Reading the interface of a minibinder against an alkylhydroperoxidase family enzyme

Target, a CxxC-containing enzyme from Selenomonadaceae, possibly a single domain of it: MFDQNLKTKFYINHVEREDATGELKELYSHFPAEVMLPGMILIKSAVPELVRLNAEELAYFTKLPTISGKLITAIRYILAVRVHSAHCTNVNGGLLITMGMTEDMIAALLENEACDCFTDKENALIPFAVKATLSPDSVNREDMDKVRAVGWTDEELLQIVVAAINSLAGVNVFKVFQVKEK

Starting minibinder, 74 residues: SELTLEELLKFFKSLYEEAEDEYEDFVEEYEENGDPVDEEDIEEAREEYIDYIYHAMDEMWPYFVEAWEEKEEQ

Modelled complex:
């Protein structure tokens, strides 16, 4: 599947799949041999505790009872477009299609920060999460009142804000340590 | 979960094939148009292809872990 000549190099030492032991070996086993390991995990393997903390946070956010992966992916898609990340836009847009959204639904999602495939409660959360991530200093009492009025709890609002903000920060760690030879 | 492991592999493979095709088309167009091919431009195109695939995996890896755990529960 993947050509080993497509592997990238890093400026810092990291643990390759064949060298992994313990918890890192267990995490690496979740990725079929035909896919490459995530670059973020490879970088963090220099400090195994960072990999473990990342996996624990991931497990938490993938199992939220009221905020679905589809909703999080929709928010990530809008954010990717707004920050002009072509890679993130293509990946999250394709994930939404794979989850059953049509291209027309995705276009409506971007235009309205809402989609008929989501409930009114979910559609209220989308613009809140986008605003909170891109313009945190502008979040005000009216914003909070709107999402509370449709039933979002403080805990859920914190969950989505953390999830959305984290989605923008992580790639920079990979870019810092990826070897750039020219 | 919203996606099975099979769906995730199929989607990731499609991204990989699309990126590979775009890279190969880029190299072919340079060669067919008769323009002198700068090795630096070819290497930049290759690096962009690699970066896209790594970025895709970094976006998708949470779904791979979730799908794997659900498979183990069955």
């Amino acid at each position: 599947m993947f050509d080993q000549n497509l592997k990238t190099k890093f400026y810092i030492n990291h643990v390759e799949r064949e060298d992994a032991t313990g918890e890192l070996k267990e995490l690496y086993s979740h990725f079929p041999a035909e896919v490459m390991l995530p670059g973020m995990i490879l970088i963090k393997s220099a400090v195994p505790e960072l990999v473990r903390l990342n996996a624990e946070e991931l497990a938490y956010f993938t199992k939220l009872p009221t905020i679905s992966g589809k909703l999080i992916t929709a928010i990530r898609y809008i954010l990717a477009v707004r920050v002009h990340s072509a890679h993130c836009t293509n990946v999250n847009g394709g994930l939404l299609i794979t989850m059953g959204m049509t291209e027309d639904m995705i276009a409506a999602l971007l235009e309205n920060e809402a989609c008929d495939c989501f409930t009114d409660k979910e559609n209220a959360l989308i613009p809140f999460a986008v605003k909170a991530t891109l313009s945190p200093d502008s979040v005000n009492r009216e914003d909070m009142d709107k999402v509370r009025a449709v039933g979002w709890t403080d805990e859920e609002l914190l969950q989505i804000v953390v999830a959305a903000i984290n989605s923008l920060a992580g790639v920079n760690v990979f870019k810092v340590f990826q070897v750039k030879e020219k | 979960s919203e996606l099975t492991l099979e769906e995730l592999l199929k989607f990731f493979k499609s991204l990989y094939e699309e990126a590979e095709d775009e890279y190969e088309d880029f190299v072919e167009e340079y060669e067919e148009n008769g323009d002198p091919v700068d090795e630096e431009d070819i290497e930049e195109a290759r690096e962009e292809y690699i970066d896209y695939i790594y970025h895709a995996m970094d976006e998708m890896w949470p779904y791979f872990v979730e799908a794997w755990e659900e498979k183990e529960e069955q």

The site is largely helical. It includes a hydrophobic patch at target V91, L95 and M99, a stretch from F31 to M40 that is mostly loop, and the loop at the target's N-terminus. The binder's second helix makes most of the contacts, helped by its first helix and opening loop. All structures and changes in binding described here are a computer model's predictions, with nothing measured. Each round mutates the working design, the best binder so far, and is compared with it.

Round 1. How does F64Y fare? Prediction: It ranks far lower. Binder F64, in the second helix, rests against target F31. Tyrosine adds only a hydroxyl, yet the model can no longer place the binder reliably. Burying a polar group on a hydrophobic surface may be the cost, but there are no trustworthy new contacts to confirm it. F64 stays.

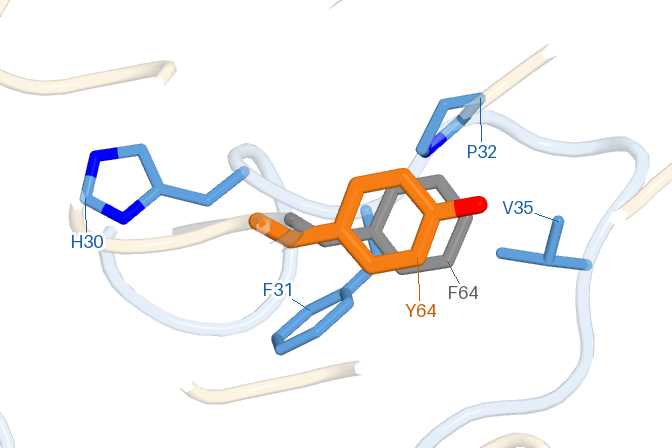
F64Y beside target H30, F31, P32 and V35, with the old side chain gray, the new one orange and target residues blue. Dashes in these pictures mark polar contacts in a single prediction; a bond that most other predictions lack is treated as absent in the text.

Round 2. What follows from E44Y+E48H+A56P? Prediction: The variant ranks far lower and is dropped. In the second helix, binder E44 forms a salt bridge with target K182, E48 hydrogen-bonds to target H87, and A56 just grazes target V91. The mutations remove both acidic groups and put a proline, which cannot donate a backbone hydrogen bond, inside a helix. Any of these could explain why no dependable complex emerges.

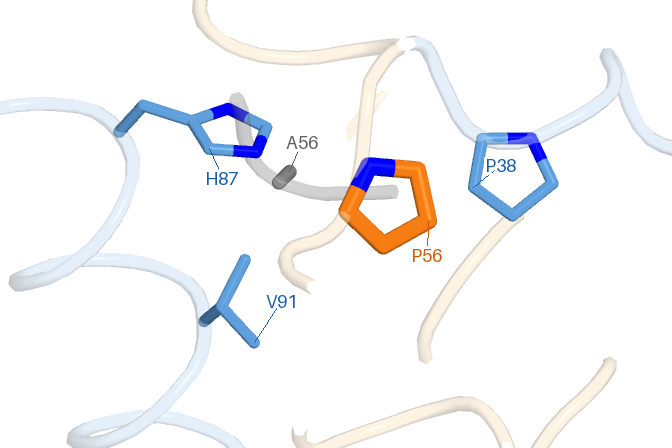
A56P with target P38, H87 and V91.

Round 3. Where does E2I+L9H+Y54F land? Prediction: Far lower, so the starting design stands. Binder E2, in the opening loop, touches target K70, and L9, in the first helix, meets target P32. Binder Y54, in the second helix, lies among target K7, T8, M36, G39 and F174 and hydrogen-bonds to the T8 backbone. The variant gives up a charge, a hydrophobic side chain and a hydroxyl together. Its placement is uncertain, and the blame cannot be divided.

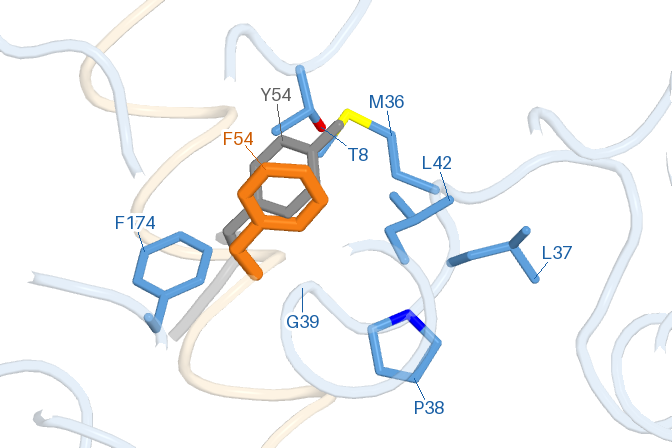
Y54F among target T8, M36, L37, P38, G39, L42 and F174.

Round 4. What does L3I+E7Y+Y49W do? Prediction: This set ranks far lower and is discarded. Binder L3 lies against target T98 and M99, E7 in the first helix brushes T98, and Y49 in the second leans on target L6. Different branching at position 3 or larger rings at 7 and 49 might disturb the fit, but the model gives no reliable arrangement in which to check.

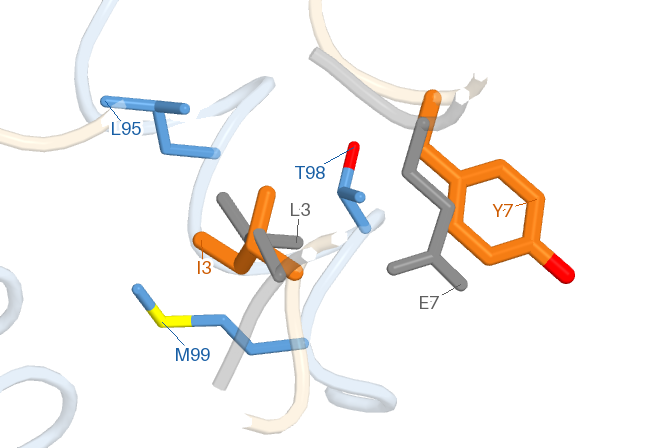
L3I and E7Y near target L95, T98 and M99.

Round 5. How does A56W+Y63T compare? Prediction: The pair ranks far lower, leaving the working design unchanged. Binder Y63, in the second helix, covers target L95 and M99 and hydrogen-bonds to target T73. Threonine keeps a hydroxyl but is probably too short to do both jobs. Tryptophan, meanwhile, may crowd the space by target V91 that binder A56 occupies. The binder's position becomes unclear, and neither explanation is tested alone.

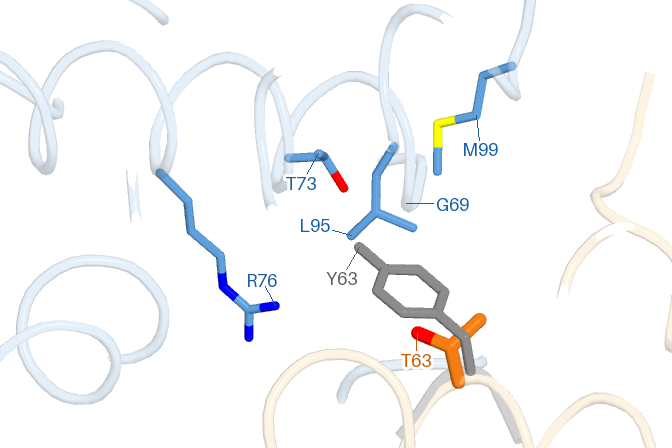
Y63T laid onto the earlier design's pose, with target G69, T73, R76, L95 and M99.

Round 6. What comes of F64R+E66D? Prediction: The variant ranks far lower and is set aside. Arginine replaces the binder ring beside target F31 with a charged group, while aspartate shortens the side chain that reaches target T62. No credible complex results. This agrees with position 64 disliking polar groups, although E66D could contribute.

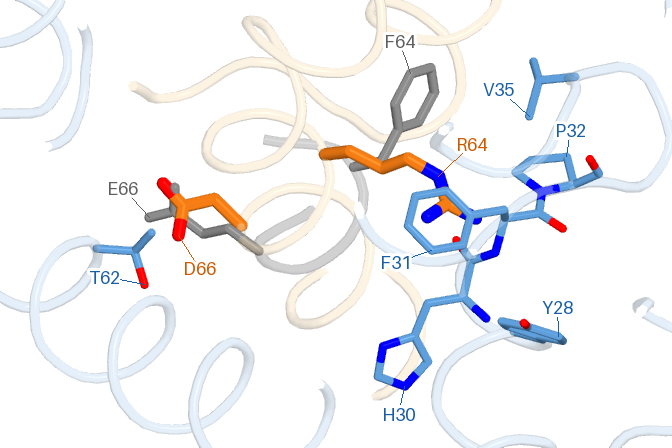
F64R and E66D laid onto the earlier design's pose, with target Y28, H30, F31, P32, V35 and T62.

Round 7. What is the effect of F11W? Prediction: On its own, it ranks far lower. Binder F11, in the first helix, sits against target V91, G94 and L95. Glycine lets a ring come close to a helix, and this shallow seat may suit the size and shape of phenylalanine specifically. With tryptophan the model finds no convincing fit, so F11 is retained.

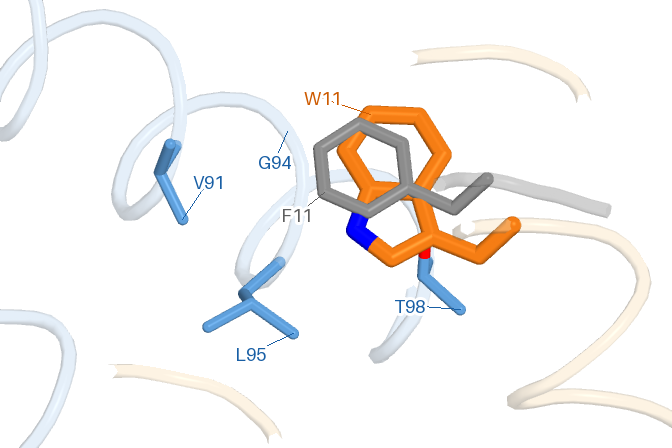
F11W against target V91, G94, L95 and T98.

Round 8. How does Y54H fare? Prediction: It ranks higher and becomes the working design. Binder H54 gives up the tyrosine's contacts with target K7, T8 and F174, including the hydrogen bond to T8. It keeps M36 and G39, reaches L42, hydrogen-bonds to the L37 backbone and forms a backbone-to-backbone hydrogen bond with G39. A compact polar ring seems well suited to this loop's exposed backbone.

Contacts shift elsewhere too. Binder Y16 moves from target L6 to M36, and binder E20 and Y23 meet target F2. Binder Y49 loses target L6, and R46 loses its hydrogen bond to the target N5 backbone, so the gain may not be entirely local.

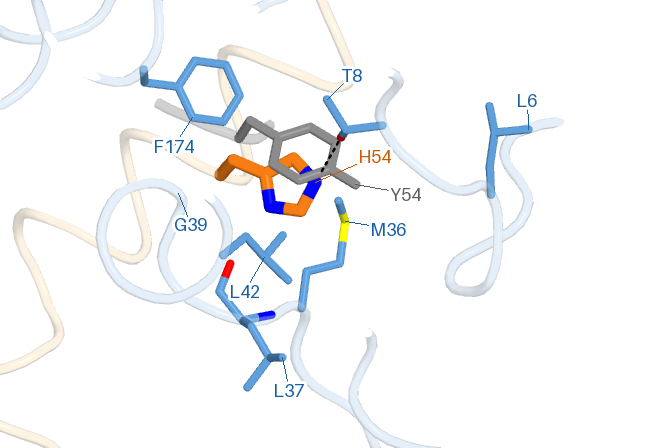
Y54H with target L6, T8, M36, L37, G39, L42 and F174.

Round 9. What happens with I53K? Prediction: It ranks lower, and isoleucine stays. Binder position 53, in the second helix, touches target M36 with either side chain. However, binder Y16 loses its contact with M36, and binder W61 loses target N54. Lysine's carbon chain can lie along a methionine, but its charged tip probably suits this hydrophobic cluster poorly.

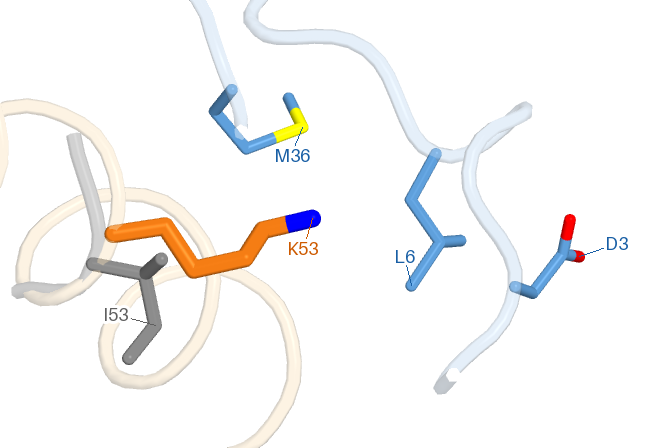
I53K near target D3, L6 and M36.

Round 10. With H54 in place, what does F64Y do? Prediction: Again it ranks far lower and is rejected. Binder F64 now touches target F31, P32 and V35, all nonpolar, and the tyrosine variant cannot be positioned with any certainty. The same result in two backgrounds strengthens the inference that this pocket has no place for a hydroxyl.

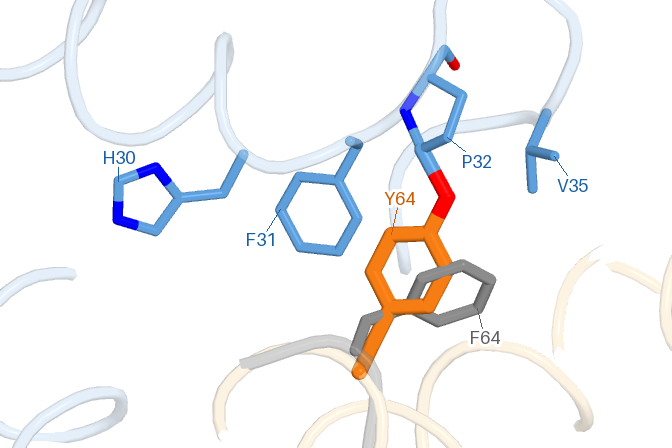
F64Y in the H54 design, beside target H30, F31, P32 and V35.

Round 11. Where does F11H+M57Y land? Prediction: Far lower, and neither mutation is kept. Histidine brings a polar ring to binder F11's seat on target V91, G94 and L95. Binder M57, in the second helix, nestles among target F31, V35, L37 and P38, where a rigid tyrosine may adapt less well than flexible methionine. The modelled complex is too uncertain to show which matters more, though both replacements tried for F11 have now appeared in variants that rank far lower.

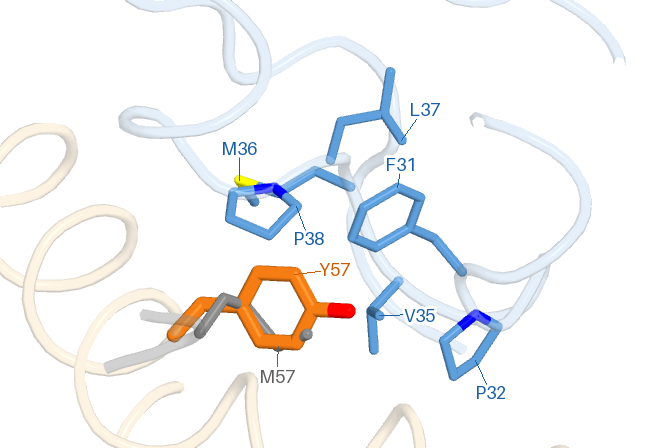
M57Y among target F31, P32, V35, M36, L37 and P38.

Round 12. What follows from E40Q+H55V+M60F? Prediction: The trio ranks far lower and is not carried forward. All three lie in the binder's second helix: E40 meets target K182, H55 meets target V171 and F174, and M60 meets target L95. Losing a charge beside lysine, shortening the reach at 55 or stiffening the side chain at 60 could each hurt. With no well-defined complex, the cause stays open.

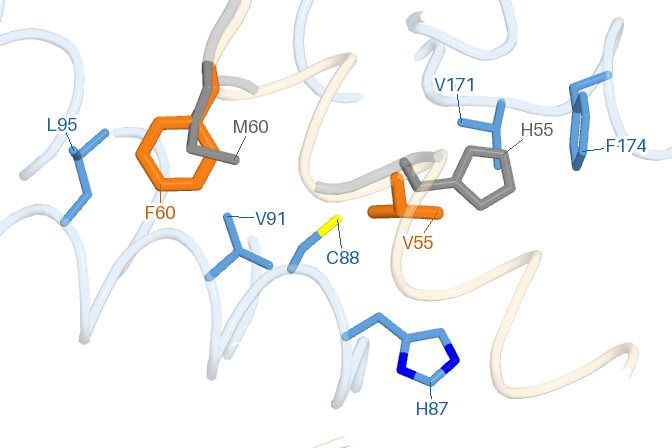
H55V and M60F with target H87, C88, V91, L95, V171 and F174.

Round 13. How does R46Q+W68Y compare? Prediction: The pair ranks higher, and both mutations join the working design. Binder R46 touches target F2 and L6. Glutamine keeps both, adds target D3 and hydrogen-bonds to its backbone, a natural role for an amide beside a loop. Near the end of the second helix, binder Y68 rests on target H30 just as W68 does. The visible change is at 46, but the credit belongs to the pair.

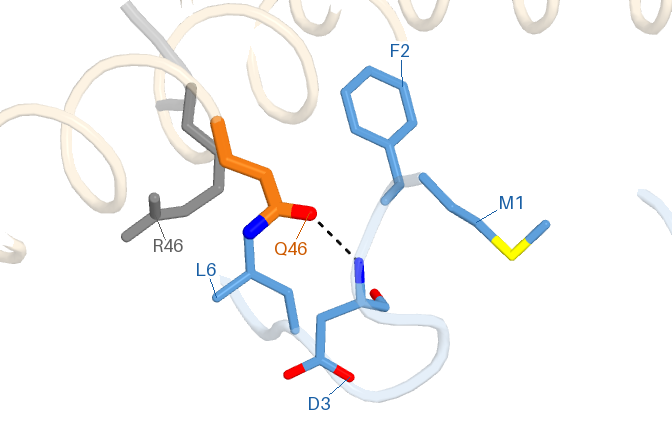
R46Q beside target M1, F2, D3 and L6.

Round 14. What is the effect of Y16F? Prediction: It ranks higher and is adopted. In the binder's first helix, Y16 touches target F2 and M36, whereas F16 touches F2 and Q4. Removing the hydroxyl may make the ring a better neighbor for target F2.

Farther away, binder W61, P62 and V65 gain target V51, T62 and H30, respectively. Binder L15 loses target V91, M60 loses target L95, and E20 loses a hydrogen bond to the target F2 backbone. These mixed changes do not clearly explain the improvement.

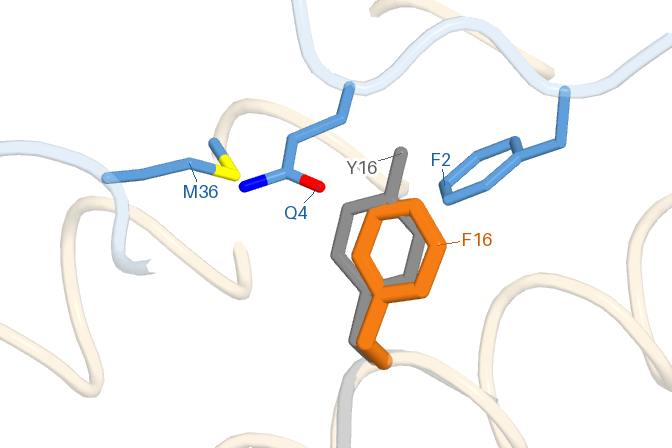
Y16F with target F2, Q4 and M36.

Round 15. What comes of I50M+I53L+W61A? Prediction: This combination ranks higher and becomes the working design. Binder M50 keeps the isoleucine's contacts with target F2, L6 and M36 and adds Q4. Binder L53 still touches target F2 and M36 and, unlike lysine, remains nonpolar. Binder A61 retains target F31, P38 and L58 but gives up the tryptophan's reach to I41, V51, N54 and A55.

Elsewhere, binder E59 gains a hydrogen bond to target N92, M60 regains target L95, and Y63 meets target G69. Binder L9, H54 and P62 lose target E34, L42 and T62, respectively. Less bulk at 61 may let the helix settle differently, but no single mutation can be credited.

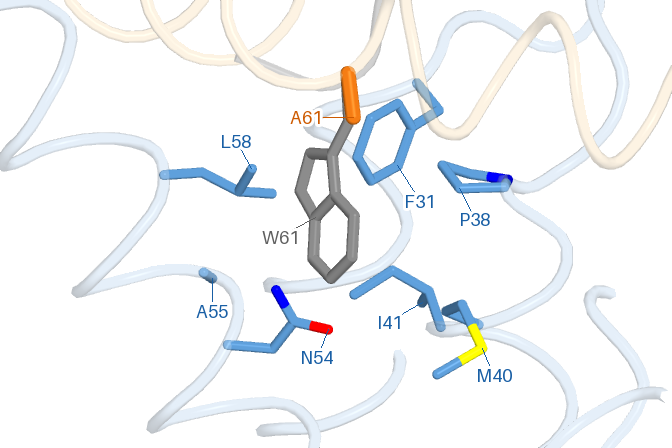
W61A with target F31, P38, M40, I41, N54, A55 and L58.

The best design overall carries Y16F+R46Q+I50M+I53L+Y54H+W61A+W68Y. It ranks far higher than the start in predicted binding, and the model is confident of its interface.

Final sequence: SELTLEELLKFFKSLFEEAEDEYEDFVEEYEENGDPVDEEDIEEAQEEYMDYLHHAMDEMAPYFVEAYEEKEEQ

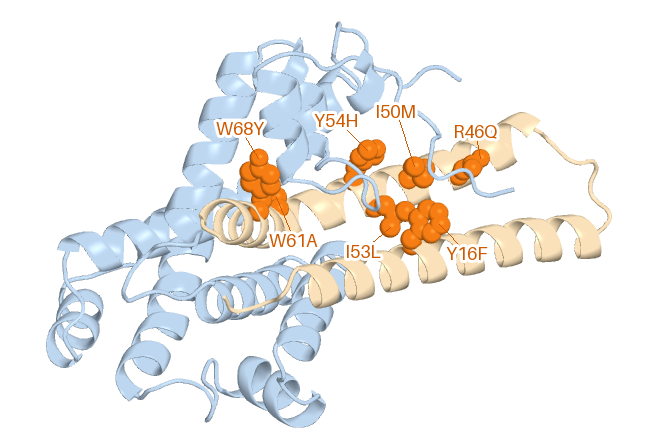
The whole final complex, with the target pale blue, the binder pale orange and side chains that differ from the start as orange spheres.

What does this target want from a binder? The predictions favor closely fitted hydrophobic side chains on its nonpolar patches. Binder F11 covers target V91, G94 and L95, with L3, M60 and Y63 extending the cover along the same helix. Binder F64 and M57 sit against target F31 and V35, while F16, M50 and L53 gather around target F2. The case for phenylalanine at 11, 16 and 64 is the clearest, since each has a single-mutation comparison. At 61, alanine is enough in the company of M50 and L53.

The predictions also favor polar groups where the target offers backbone partners. In the final model, binder H54 and D58 hydrogen-bond to the target backbone from L37 to M40, and Q46 bonds to the backbone of target M1. Binder Y63 hydrogen-bonds to target G69 and T73, and binder E59 and E69 form salt bridges with target R76 and K63, though none of these three binder residues is tested alone.

The changes the predictions disfavor most clearly are tyrosine at 64, tryptophan at 11 and lysine at 53. Proline or tryptophan at 56, threonine at 63 and tyrosine at 57 also deserve caution, but they appear only alongside other mutations.